# A minibinder against a Bacillaceae adenylyltransferase domain

An arginine stood out in the target site, forming salt bridges with two aspartates of the starting binder. The site also held a serine- and threonine-rich loop and several helical aromatic residues. The target was an aminoglycoside adenylyltransferase domain-containing protein from Bacillaceae, and the binder was a 66-residue minibinder. All structures and binding outcomes here were predicted from modelled interfaces, not measured.

Target: MLGPDITERPMNISSQHLTSYVLENMNSYWAGRINTLENSIENIKKLPTNEIEEEIEWTVLGLLRQFYTLKELSITSKAGAGEYGLLNLPEEWHDIINEALNIRKKTMDRVFNSDEHRVHEALNFSKYLIQYCNRIQHND

Starting binder: MITKEELKEIFKKEVEEILEDDGDDFDDYKPIIDEIFDIQFDEISEKIKNNKYALLILLNAFLNLI

Predicted complex (target, then binder):
Amino acid sequence: MLGPDITERPMNISSQHLTSYVLENMNSYWAGRINTLENSIENIKKLPTNEIEEEIEWTVLGLLRQFYTLKELSITSKAGAGEYGLLNLPEEWHDIINEALNIRKKTMDRVFNSDEHRVHEALNFSKYLIQYCNRIQHND
Amino acid sequence: MITKEELKEIFKKEVEEILEDDGDDFDDYKPIIDEIFDIQFDEISEKIKNNKYALLILLNAFLNLI
């Protein structure tokens, strides 16, 4: 084992490595997922409600967890990320964030009466958040 | 100096706390965590010893799968 070379290389990870990793994940995995959802939206709207709800929860809260990590340099739960979004993002997105939180909590409460509307809102929010996170990370 | 087993336990504890805050059952994910750590841990642990941002990257990557 060559201790100096190994010790020197792995131990120089900074907060910028964390934010770069998270932003790359948003721009690759999440952006790809959003593009797939958008390209197949007519088929997605025909799925059973529970499958639509799983996608909304996964996408909205997953992206919010990445947003939390970019802003706070830490990790939170999906529920915590949703609450963070309600405190830190414009009111126009609070309905879809609450929709995702209600799905996660299994409360059966709905903010949107239409599965088509919820899917479009989840897509719009996801695109907004990816763009916003890119803007705030590149404006420094 | 932190050991491999200590680092694995720290990782498990952080995941457990996050999952329980969401109301999820950690026991459902424990075997997956064990398998990931058994396959690649020696290389991973050398890279993330005493660096919180490396640990956070690992946590982020794992939590994105579940």

The arginine was target R104, paired with binder D22 on helix 1 and D24 in the following loop. Binder I18 and D21 lay against the target loop around S77, while helix 3 ran past target L18, Y21 and N25. Each round applied substitutions to the best binder so far, called the template.

## Helix 3 and the target's aromatic patch

In round 1, applying I18V, I48V and N64Q raised predicted binding. Binder N64 had hydrogen-bonded to target N25 alone. Glutamine, one methylene longer, kept that bond, added one to target W30 and lay against both Y29 and W30. Binder V18 added target T76 to its contacts, while position 48 had no stable partner before or after. The longer amide plausibly helped, but no substitution was isolated, and all three entered the template.

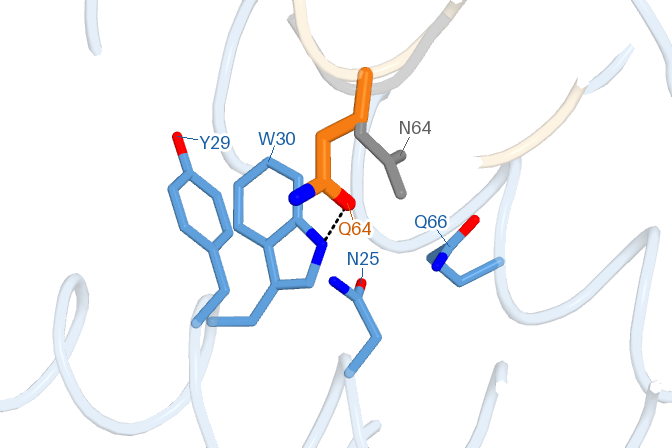
N64Q, with the old side chain gray, the new one orange and target N25, Y29, W30 and Q66 blue. In every panel, a dashed line is a polar contact in that particular model; the text counts only contacts that most of the models share.

The N50D variant of round 2, modelled with the target, seemed about the same as a binder. Neither side chain at this loop position held a lasting target contact, so the new charge probably had little to act on. It was not kept.

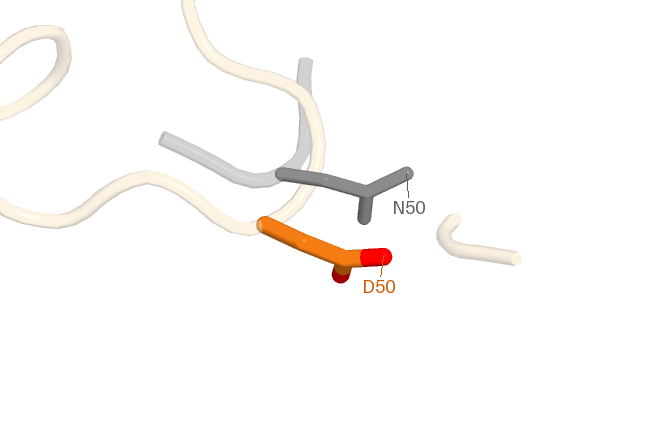
N50D, with no target residue near enough to draw.

Introducing L59I, Q64I and L65W in round 3 gave looser predicted binding. In the template, L59 had rested on target I75, Q64 had bonded to target N25 and W30, and L65 had grazed target W58. The variant could not be placed reliably, so its contacts were unknown. Isoleucine cannot replace an amide's hydrogen bonds, but any of the three could have been responsible.

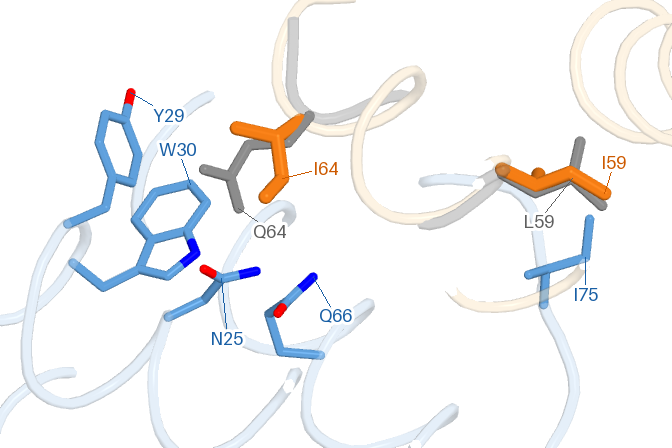
Q64I and L59I with target N25, Y29, W30, Q66 and I75.

In round 4, A61M with L63Y was computed to reduce affinity. Binder M61 made fuller contact with target Y21 than alanine had. Y63 leaned on target R65 but lacked leucine's backbone hydrogen bond to it and its contact with target I75. Binder Q64 also lost target W30, suggesting that the added bulk unsettled helix 3.

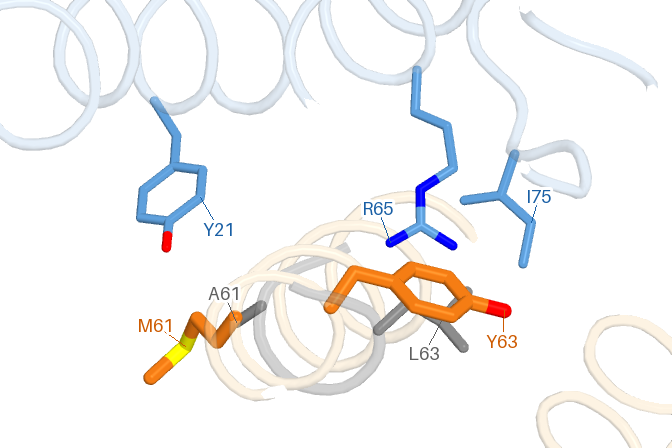
L63Y and A61M with target Y21, R65 and I75.

Grafting D21S and Q64L onto the template in round 5 loosened its predicted grip. Binder S21 only brushed target S77, to which aspartate had hydrogen-bonded. L64 still met target Y29 and W30 but made neither of glutamine's hydrogen bonds, and binder N60 lost its bond to target Q66. These polar losses probably outweighed the contacts gained elsewhere.

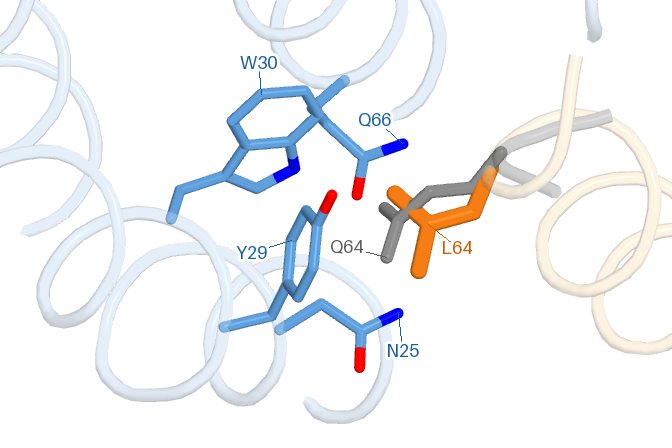
Q64L beside target N25, Y29, W30 and Q66.

In the L65I variant of round 6, predicted recognition roughly equalled the template's. Leucine had only grazed target W58 and isoleucine found no regular partner, so little seemed at stake. The round 1 design remained the template.

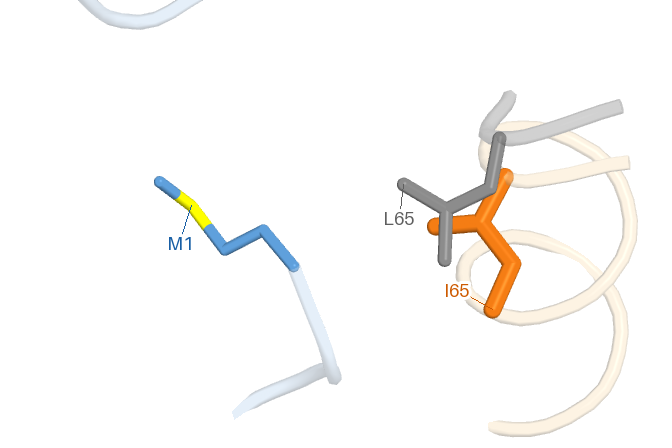
L65I with target M1.

## The loop before helix 3 and the acidic patch

When K49P was applied in round 7, predicted binding rose sharply. Lysine had made no stable contact and proline only skimmed target H17, but the binder shifted. Its N51 and Y53 left target I13, V48 settled on target H17, and the D22 backbone gained a hydrogen bond to target R104. Proline restricts the backbone and may have held the loop in a more suitable shape. K49P joined the template.

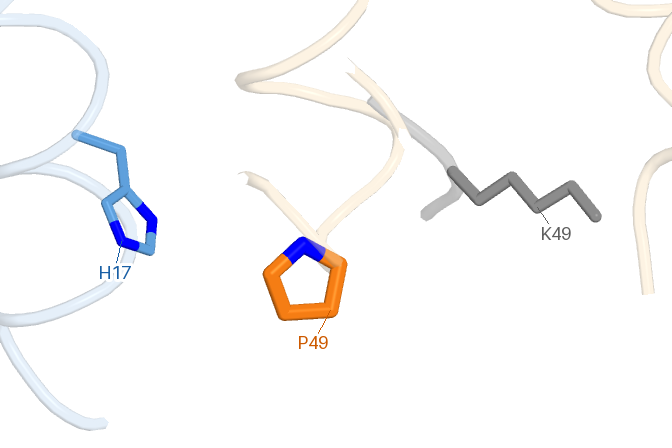
K49P near target H17, with the old binder laid onto the new pose.

Modelled in the complex, the D22Q variant of round 8 appeared a far weaker binder. Aspartate had formed a salt bridge with target R104 and hydrogen bonds to the backbone of target K78 and A79. Glutamine gained a bond to target R65 but lost the salt bridge and the A79 bond. A short carboxylate probably suited this cluster of backbone amides and positive charge better.

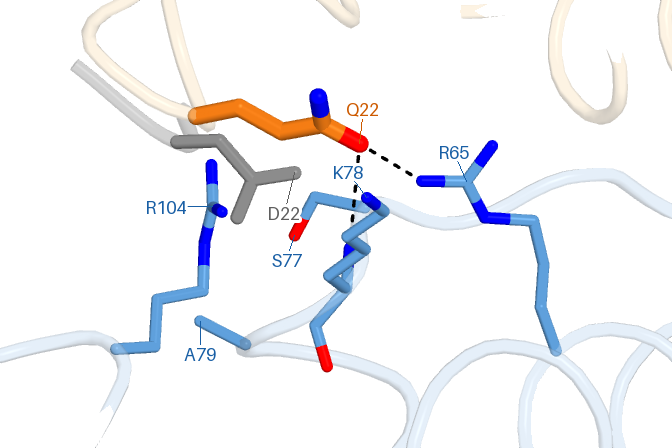
D22Q among target R65, S77, K78, A79 and R104.

Introducing K47Y in round 9 gave much looser predicted binding. On helix 2, lysine had lightly touched target H17, and tyrosine touched target M11 just as lightly. Binder V48 left target H17, while N51, Y53 and A54 engaged target I13. This partly reversed the changes of round 7, though the tyrosine's own contacts did not explain so large a loss.

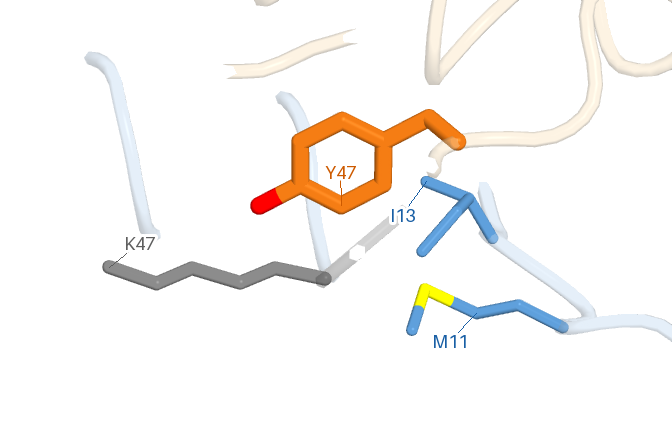
K47Y near target M11 and I13, with the old binder laid onto the new pose.

## Helices 1 and 3 along the target loop

In round 10, V18L, D21R and L56A together lowered predicted affinity. Binder L18 added contact with target I75, but R21 lost the hydrogen bond to target S77, and the smaller A56 no longer reached target S74. The pose also moved, costing binder D22 its backbone bond to target R104. An arginine may have been unwelcome near this basic region, but its effect was not isolated.

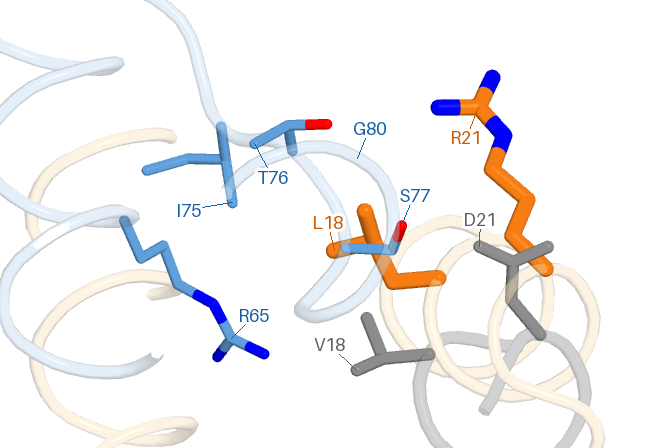
V18L and D21R with target R65, I75, T76, S77 and G80.

Grafting Y53V onto the template in round 11 left its predicted grip about unchanged. Tyrosine had covered target S14, S15 and L18, whereas valine reached only S14. The binder shifted, bringing its P49 against target H17. Either the ring contributed little or the new contact compensated, and the template kept Y53.

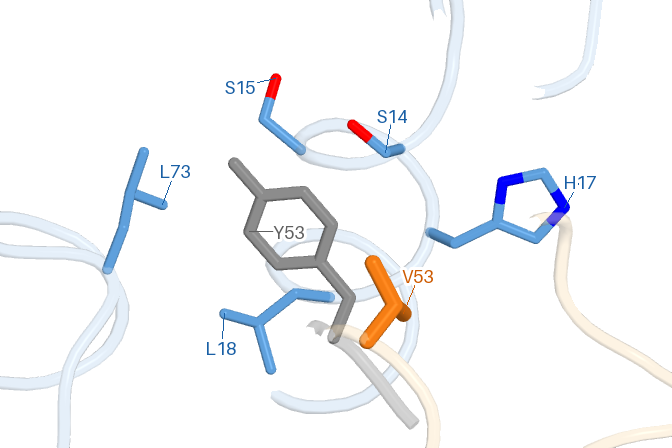
Y53V with target S14, S15, H17, L18 and L73.

With D22N, K47R and L65I in round 12, predicted recognition was far poorer. Binder positions 47 and 65 stayed marginal. N22 hydrogen-bonded to target R104 but lacked the salt bridge and the bond to target A79. Binder D24 lost its salt bridge too, and D21 its bond to target S77. Together with round 8, this pointed to the charge at position 22, since asparagine nearly matches aspartate in shape.

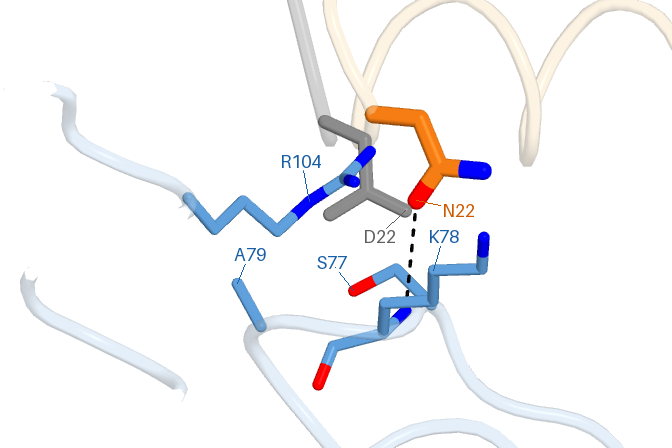
D22N with target S77, K78, A79 and R104.

When V18S was applied alone in round 13, predicted binding fell steeply. Valine had sat against target T76 and S77, whereas serine held no lasting contact. The small polar side chain apparently could not supply the nonpolar surface that fitted this loop.

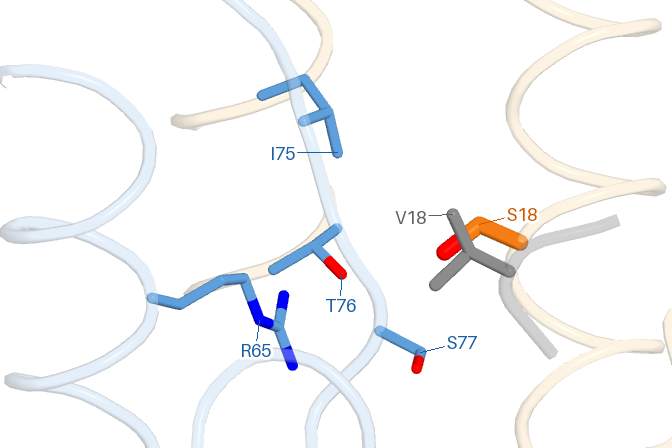
V18S with target R65, I75, T76 and S77.

The L59F and L65V variant of round 14 looked a much weaker binder in the model. Binder position 59 still met target I75, and 65 still grazed target W58. However, the pose changed, separating binder V48 from target H17 and breaking the hydrogen bond from Q64 to target W30. The bulky ring may have displaced helix 3, or valine, a poor helix former, may have weakened it.

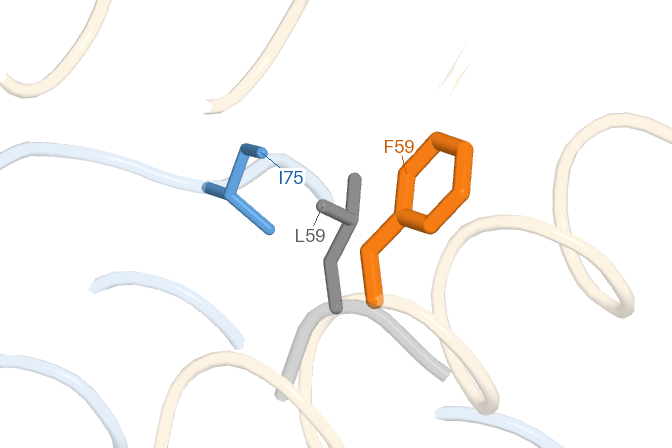
L59F beside target I75.

## The two ends of the interface

Introducing D21Q, D24E and Q64W in round 15 gave far looser predicted binding. Binder Q21 kept the bond to target S77, and E24 the salt bridge to target R104. W64 lay on target Y29 and W30 without glutamine's hydrogen bonds to N25 and W30. That loss was a plausible but unisolated cause, and a new salt bridge from binder D22 to target R65 did not rescue the variant.

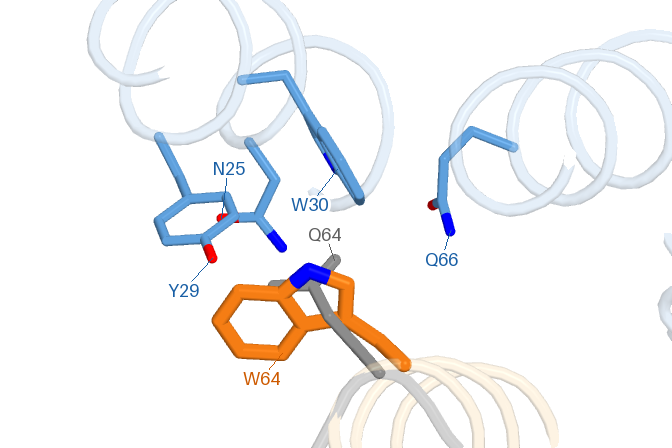
Q64W with target N25, Y29, W30 and Q66.

In round 16, I36F with N50D enhanced predicted affinity. Binder position 36 on helix 2 had no stable target contact either way, and D50 rested on target S14, as N50 had come to do. Binder I57 gained contact with target H17. Phenylalanine might have improved the binder's internal packing, but the contacts explained little, and N50D's neutral result had come in an earlier pose. Both entered the template.

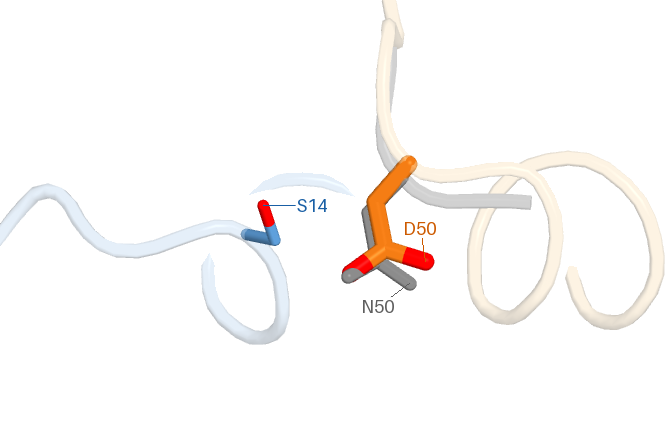
N50D beside target S14.

Grafting V18Q, D24E and D50M onto that template in round 17 greatly loosened its predicted grip. Binder Q18 met target I75 and T76 and bonded to the S77 backbone. However, E24 lost the salt bridge to target R104, M50 left target S14, and binder V48 and I57 both left target H17. Glutamate had kept that bridge in round 15, so its loss probably depended on the surrounding substitutions.

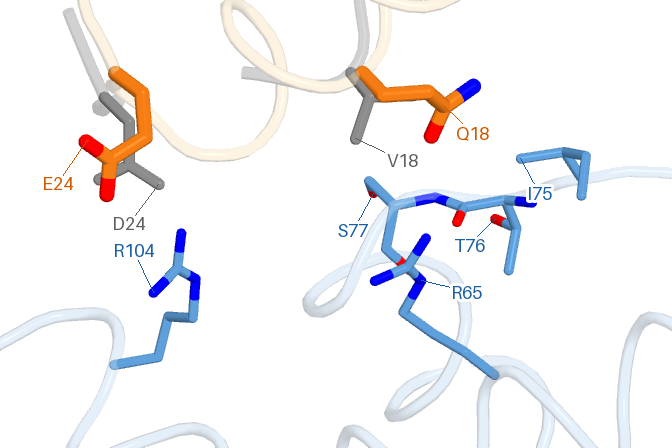
V18Q and D24E with target R65, I75, T76, S77 and R104.

## The whole interface

The best design came from round 16 and was predicted to bind far better than the start, with a confidently modelled interface. It carried I18V, I36F, I48V, K49P, N50D and N64Q.

Final binder: MITKEELKEIFKKEVEEVLEDDGDDFDDYKPIIDEFFDIQFDEISEKVPDNKYALLILLNAFLQLI

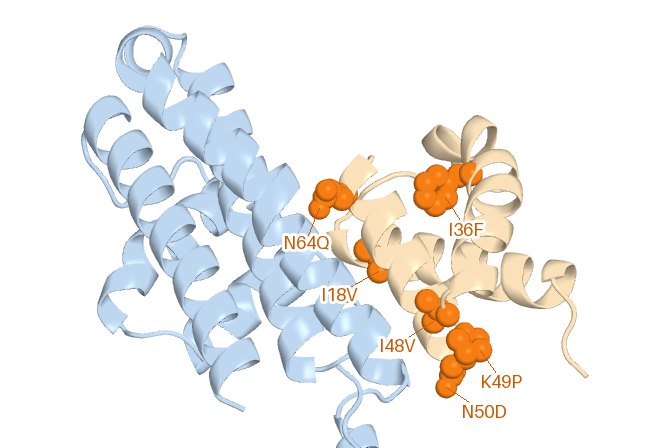
The final complex, with the target pale blue, the binder pale orange and side chains that differ from the start as orange spheres.

The predictions favored a binder with an acidic patch: aspartate at 22 for target R104 and the K78 and A79 backbone, supported by D21 and D24. Beside it, they favored a compact hydrophobe such as valine at 18 against the target loop. On helix 3, nonpolar L56, I57 and L59 covered target L18, Y21 and I75, while the amides N60 and Q64 bonded to target Q66 and W30. Proline at binder position 49 brought the largest predicted gain despite hardly meeting the target.

The clearest things to avoid were neutralizing binder position 22, serine at 18 and tyrosine at 47. Hydrophobic replacements at 64 and aromatic rings at 59 or 63 were also disfavored, though only tested in combination. Valine at 53 and isoleucine at 65 were tolerated. Overall, the predictions favored well-placed charges and hydrogen bonds over extra bulk at the interface.